# Swapping residues in a nanobody against a YdhG-like protein

The target is a YdhG-like domain-containing protein from Bacillota.

Target sequence: MNGVDEYIKSFPEEVQERLTVIRNIIRELAPQATERICMRMPTYDLNGKWLVHFAAFKKHIGFYPQPEGIEAFKEKLSGYKTSKGAVQFPLDKPLPVDLIREIVKFRVEQQTK

Starting nanobody, numbered sequentially along the chain: ELQLVESGGGLVQAGGSLTVSCAASGFTFSYTSMGWSRQAPGKERELVAAINTDGKTRYADTVKGRFTISRDNAKNTLYLQMNSLKPEDTAMYYCAAVLDWDSLHDEGAIGYWGQGTQVTVSG

This is the structural model for those sequences.
Amino acid sequence: MNGVDEYIKSFPEEVQERLTVIRNIIRELAPQATERICMRMPTYDLNGKWLVHFAAFKKHIGFYPQPEGIEAFKEKLSGYKTSKGAVQFPLDKPLPVDLIREIVKFRVEQQTK
Amino acid sequence: ELQLVESGGGLVQAGGSLTVSCAASGFTFSYTSMGWSRQAPGKERELVAAINTDGKTRYADTVKGRFTISRDNAKNTLYLQMNSLKPEDTAMYYCAAVLDWDSLHDEGAIGYWGQGTQVTVSG
């Protein structure tokens, strides 16, 4: 069991489910990425650079696909609270699984070319 | 590698002023919200000031009006100007990288701290 397993297990069951969905998307789309804890959150490195991070907070999930991921999906993310490098997914709403998949795919393609 | 290096601490008399600074490296500083935490002996770490990527600021009630946080993105440097210092401001002051601007009161919102710089206010 690695540090990301322990991180996810530290939250309530409904939060664990959401974190696990995000983790599985990343592992599927970036099987060569290194998975670890950095800055106290699940962190994925691909080709020596940060790919994405995610974290849970009291009322939302924080998703950190780097500024390039936020900018590229600005329109599709317009319904969510964003900053330059982060987007919030409220815990009182369903995760946008298809959108998360699109963003991770974009970031993988960007870092492998 | 990610580094936050604080400096500028020292001994100052009550009512005095001091500026502490933090040099950041290993991440894109201008895209990261930043803050200052402090910890006095035997007390919990407290976030006292924070500044987001757009320059918006927040302060703990205990320092509001006396402390000013600022950033220089060209120099990757964070500052805390502390005025009207009181003995209860005595603490180790840590530069902090903020993960989530909306969860500032949650310990999990701070991802990384530096080694700290000591500020001692004698009375």

All structures and binding effects here are predicted by computer, not measured in a laboratory.

## Step 1: Y31D + H105D

In the nanobody, Y31 of CDR1 rests against target P67 and K84, while H105 of CDR3 has no lasting partner. What happens when both become aspartate?

Result: The pair greatly underperforms in silico, so the starting design remains the incumbent, the best so far. No reliable binding pose emerges, and this step cannot separate the two swaps.

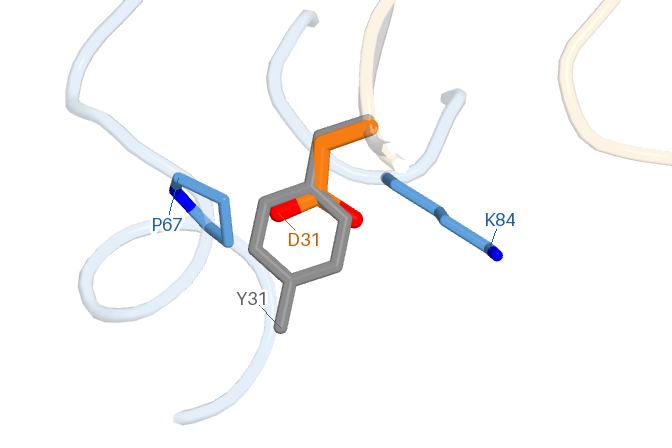
Y31D beside target P67 and K84, with the old side chain gray, the new one orange and target residues blue. Dashes in these pictures mark polar contacts in a single prediction; the text counts only contacts that most of the models share.

## Step 2: S103T + E107Q

In CDR3, S103 grazes target F57 and H60, and E107 makes a backbone hydrogen bond with target R40. How does adding a methyl group at 103 and removing the charge at 107 play out?

Result: The combination is predicted to be harmful, and its pose is uncertain. Lost attraction to R40 or crowding by the branched threonine could be responsible.

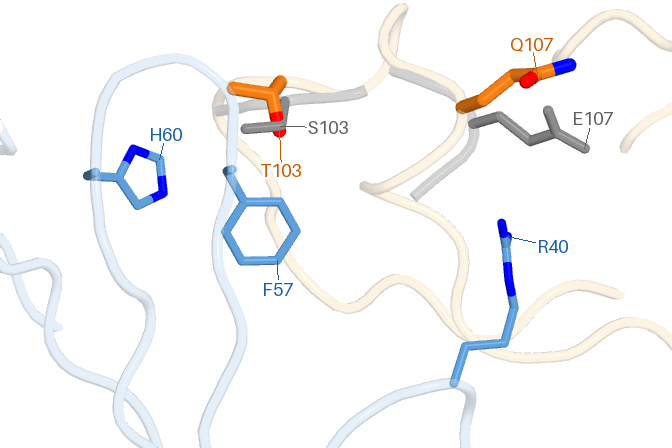
S103T + E107Q with target R40, F57 and H60.

## Step 3: Y31D

What does aspartate do on its own in place of binder Y31, the ring lying against target P67 and K84?

Result: It is predicted to be very damaging, with no dependable pose. An acid near lysine might look attractive, but it probably cannot replace a broad ring packed against proline and lysine's hydrocarbon stem.

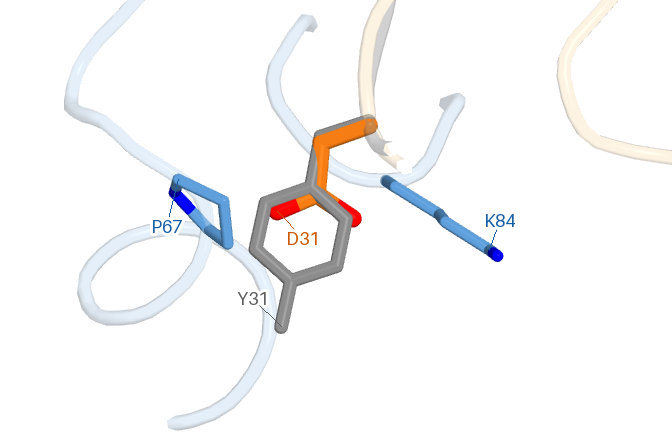
Y31D near target P67 and K84.

## Step 4: D106R

D106 in CDR3 only brushes target K58. What comes of reversing its charge with arginine?

Result: The variant underperforms by a wide margin in silico and cannot be placed with confidence. Repulsion from K58 is a plausible cause, since charges interact even without close packing.

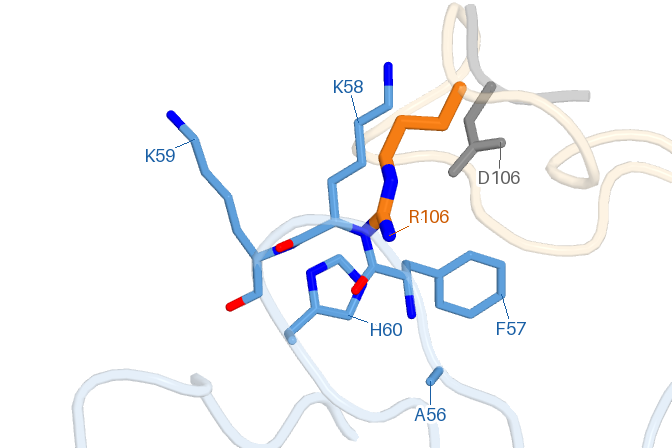
D106R alongside the target stretch from A56 to H60.

## Step 5: T53V + E107I

T53 in CDR2 leans on target K84, and binder E107 has its backbone bond to target R40. How do hydrophobic side chains fare at these polar positions?

Result: Together they are predicted to be highly harmful, leaving the pose unresolved. Removing a hydroxyl and an acid beside positively charged target residues may be costly, though neither swap is isolated.

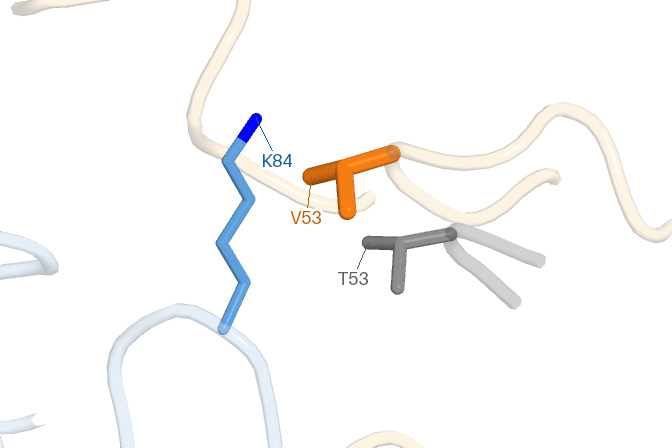
T53V next to target K84.

## Step 6: A109N

A109 in CDR3 makes glancing contact with target F57. What follows when it becomes the larger, polar asparagine?

Result: The swap is predicted to be severely damaging, and no convincing pose appears. The loop may need a small residue to sit beside the F57 ring.

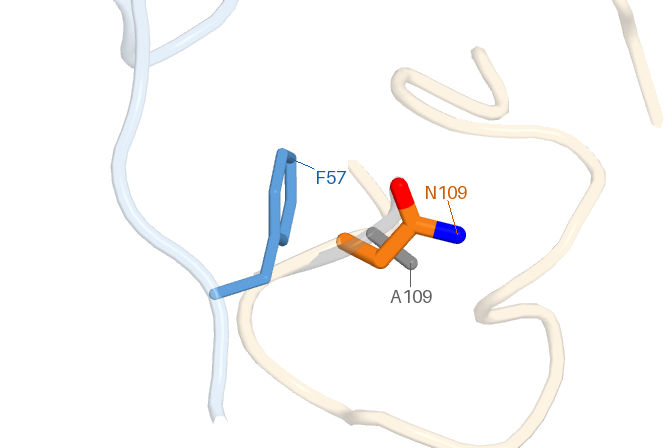
A109N beside target F57.

## Step 7: Y31D + A109E

Binder Y31 covers target P67 and K84, and binder A109 skims target F57. What if both turn acidic?

Result: This design heavily underperforms the incumbent in silico, without a trustworthy pose. Y31D alone already causes a large drop, so the pair says little about A109E.

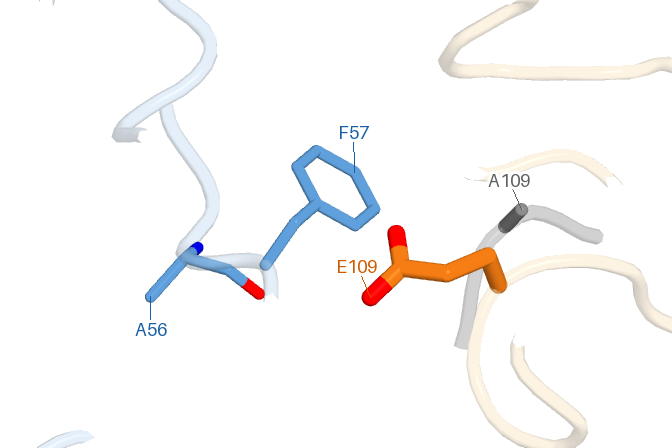
A109E with target A56 and F57.

## Step 8: L99W

L99 in CDR3 nestles among target M39, M41 and F57 and makes a backbone hydrogen bond with target Y64. How does this hydrophobic patch respond to tryptophan?

Result: Tryptophan is predicted to be very harmful. Its placement is uncertain, but the double ring may be too bulky to fit while preserving the bond to Y64.

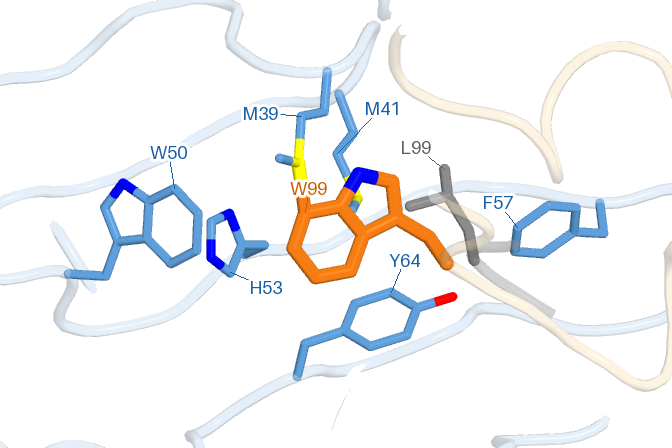
L99W among target M39, M41, W50, H53, F57 and Y64.

## Step 9: A109E

Binder A109, at the edge of target F57, now changes alone. What is glutamate's own effect?

Result: It underperforms in silico, with no well-defined pose. Both glutamate and asparagine are bigger and more polar than alanine, and either property could be the problem.

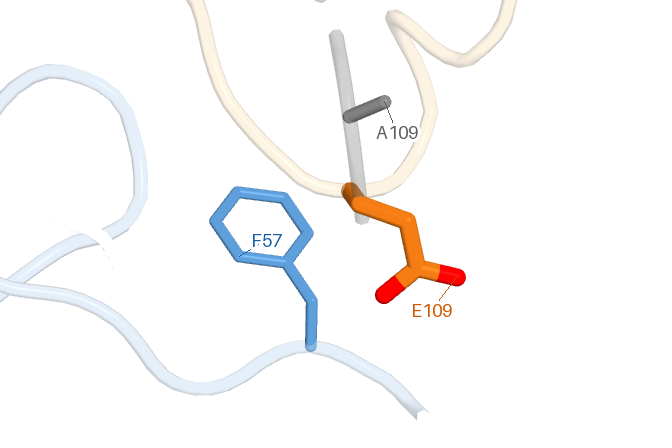
A109E near target F57.

## Step 10: L99F

Phenylalanine puts a single ring where binder L99 meets target M39, M41, F57 and Y64. How does it compare with leucine?

Result: The prediction is that it is strongly damaging, and the pose is again unreliable. Both aromatic swaps suggest that size and shape count for more here than hydrophobicity.

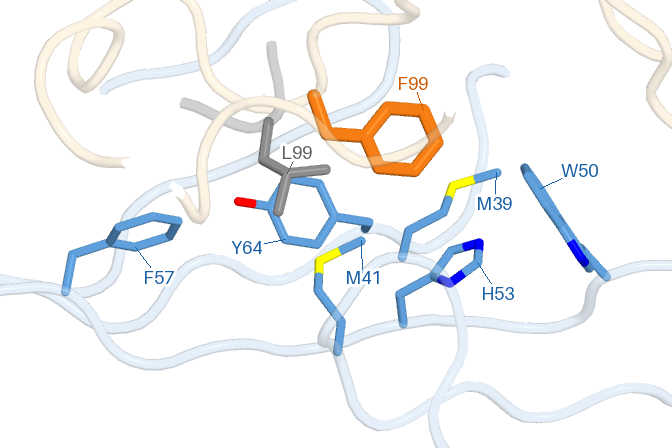
L99F among target M39, M41, W50, H53, F57 and Y64.

## Step 11: D102K

D102 in CDR3 lies against target K81, forms a salt bridge with it and hydrogen-bonds to target Q88. What does lysine do here?

Result: Lysine underperforms sharply in silico and yields no credible pose. It probably turns the attraction to K81 into repulsion and gives up the bond to Q88.

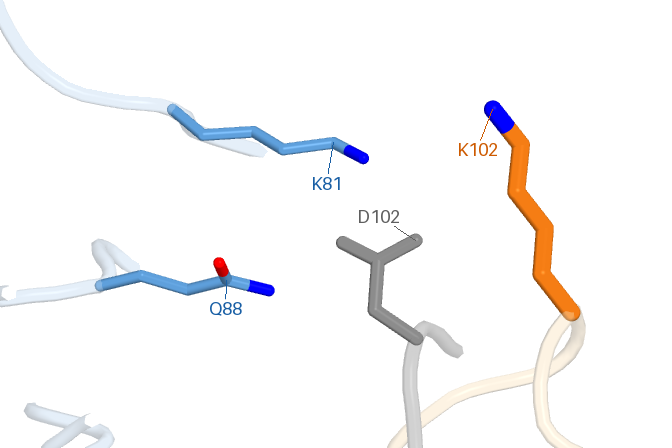
D102K with target K81 and Q88.

## Step 12: I110V

I110 in CDR3 engages target R40 through a backbone hydrogen bond. What is the effect of valine, one carbon smaller?

Result: I110V outperforms the starting design in silico and becomes the incumbent. The R40 bond persists. Elsewhere, binder D106 gains a hydrogen bond to the backbone of target K58, while binder D100 loses one to target Q88. The smaller side chain may let the loop settle differently.

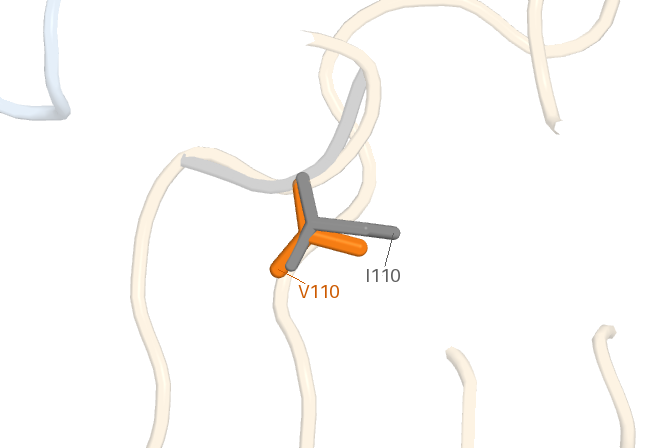
Close-up of I110V in the nanobody.

## Step 13: Y31S

Binder Y31 still contacts target P67 and K84. What happens with serine, which offers a hydroxyl but no ring?

Result: Serine is predicted to be highly damaging, with the pose left in doubt. Since a neutral replacement suffers as aspartate does, the missing ring is the likely common cause.

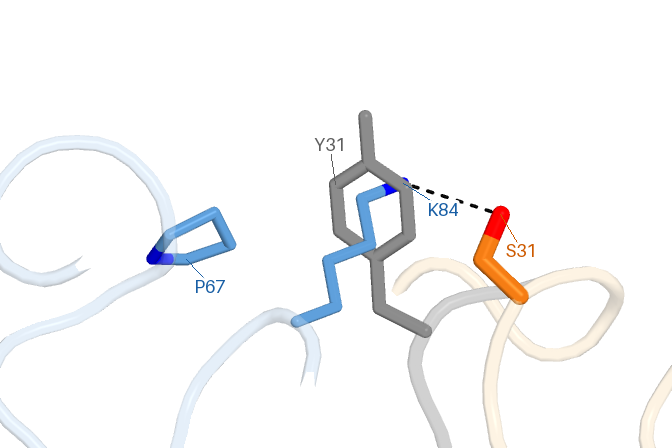
Y31S beside target P67 and K84.

## Step 14: L99N + G108R

In the incumbent's CDR3, L99 touches target M39 and M41 and has a backbone bond with target Y64, while G108 grazes target R40 and F57. What do asparagine at 99 and arginine at 108 bring?

Result: The pair is predicted to be advantageous and joins I110V in the incumbent. N99 keeps the M41 and Y64 contacts and hydrogen-bonds to the backbone of M39. R108 hydrogen-bonds to target S10 and lies against target F11 and F57. Binder E107 gains a salt bridge to R40, while binder D106 loses its bond to target K58.

Asparagine, close to leucine in size, probably fits where rings do not, and arginine's long chain reaches additional surface. Neither swap can claim the gain alone.

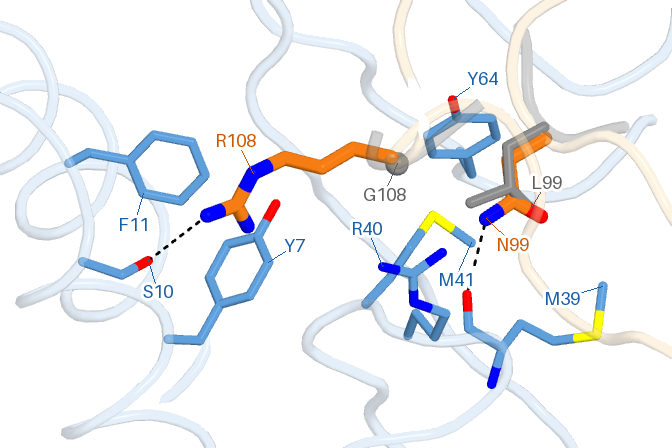
L99N + G108R with target Y7, S10, F11, M39, R40, M41 and Y64.

## Step 15: H105N

H105 in CDR3 now rests on target K58. What changes with the smaller asparagine?

Result: The swap is predicted to be harmless, about level with the incumbent, and is not kept. N105 has no persistent target contact, which suggests the packing against K58 contributes little.

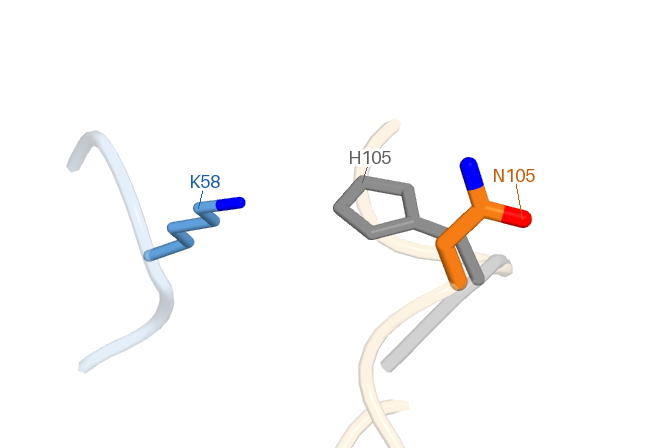
H105N near target K58.

## Step 16: V110P

Binder V110 holds the backbone hydrogen bond with target R40. How does rigid proline behave in its place?

Result: Proline greatly underperforms in silico, and no firm pose is found. It lacks a backbone NH and restricts the chain's shape, either of which could disrupt that bond.

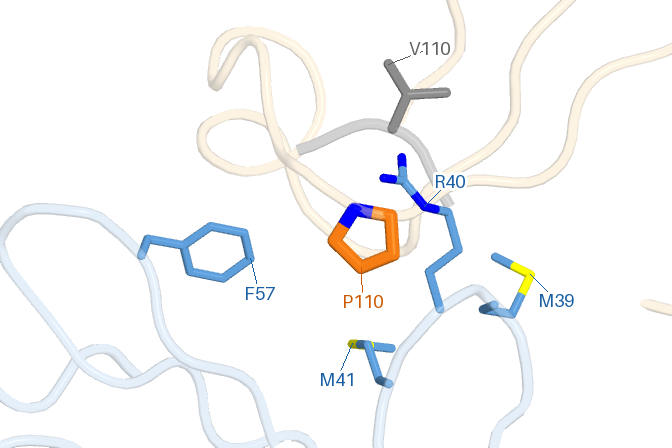
V110P with target M39, R40, M41 and F57.

## Step 17: F27K + D106G

F27 in CDR1 now only skims target W50, and D106 in CDR3 brushes target F57 and K58. What if they become lysine and glycine?

Result: The combination is predicted to be very harmful, with an uncertain pose. Such light contacts hardly explain it. Lysine might unsettle CDR1, or glycine might loosen CDR3 and remove a useful charge.

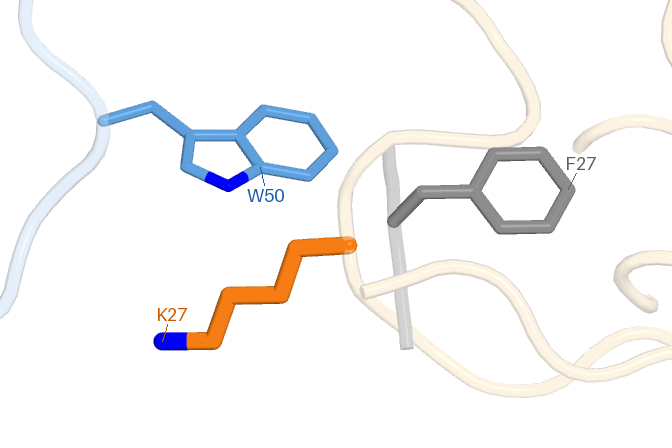
F27K beside target W50.

## Step 18: Y31D

With I110V + L99N + G108R in place, binder Y31 continues to lie on target P67 and K84. How does aspartate fare in this setting?

Result: Once more it is predicted to be severely damaging. D31 keeps no stable target contact, the pose shifts, and binder E107 loses its salt bridge to target R40. The tyrosine appears to help position the whole nanobody.

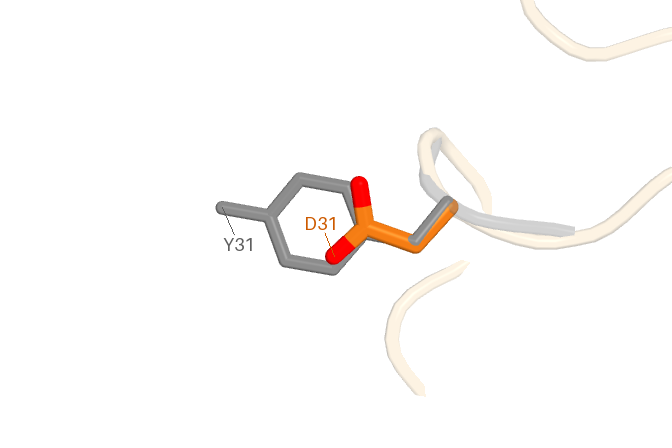
Close-up of Y31D in the nanobody.

## Step 19: W101F

W101 in CDR3 has no consistent contact with the target. What does the smaller ring of phenylalanine do?

Result: W101F is predicted to be helpful and enters the incumbent. F101 also lacks a steady partner, and the salt bridge from binder E107 to target R40 disappears, so the contacts do not explain the gain.

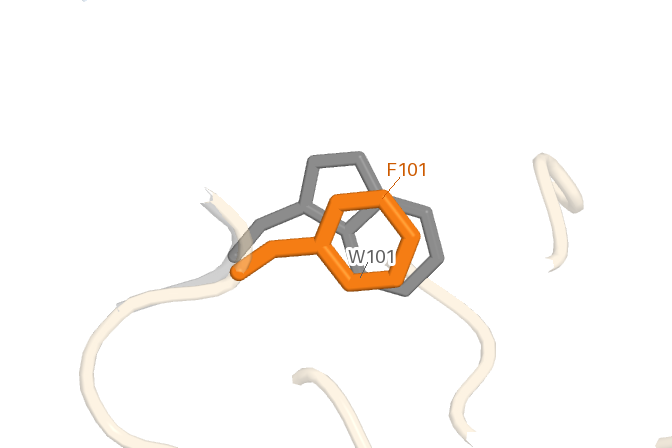
Close-up of W101F in the nanobody.

## The final design: L99N + W101F + G108R + I110V

The best design overall is: ELQLVESGGGLVQAGGSLTVSCAASGFTFSYTSMGWSRQAPGKERELVAAINTDGKTRYADTVKGRFTISRDNAKNTLYLQMNSLKPEDTAMYYCAAVNDFDSLHDERAVGYWGQGTQVTVSG

It far outperforms the starting nanobody in silico, and its interface is predicted with moderate confidence.

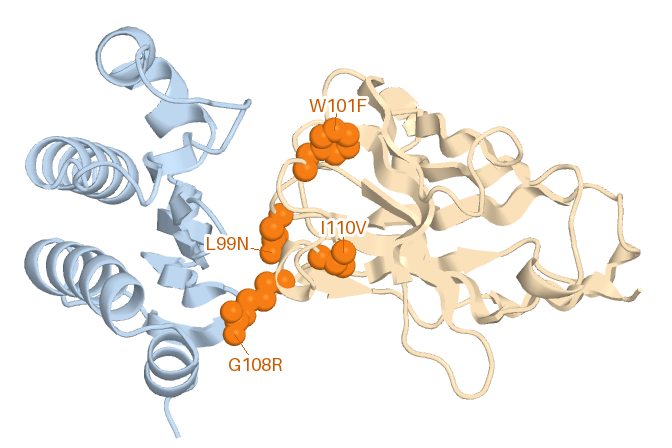
The final complex, with the target pale blue, the binder pale orange and side chains that differ from the start as orange spheres.

## What this target wants from a binder

The predictions favor an interface carried by CDR3 and braced by an aromatic Y31 on target P67 and K84. Binder T53 also meets K84, while framework L2 and W113 rest on target M39 and R40, respectively.

Within CDR3, they favor acids facing the target's basic and polar residues: D102 at K81 and Q88, D100 at H60, and probably D106 near K58. Binder positions 107 and 110 supply backbone bonds to target R40, with valine preferred at 110. A compact N99 by target M39, M41 and Y64 is favored jointly with a long R108 reaching target S10, F11 and F57. Phenylalanine is preferred to tryptophan at binder position 101, for unclear reasons.

In the binder, the predictions argue against removing the ring at 31, aromatic bulk at 99, positive charge at 102 or 106, larger polar residues at 109 and proline at 110.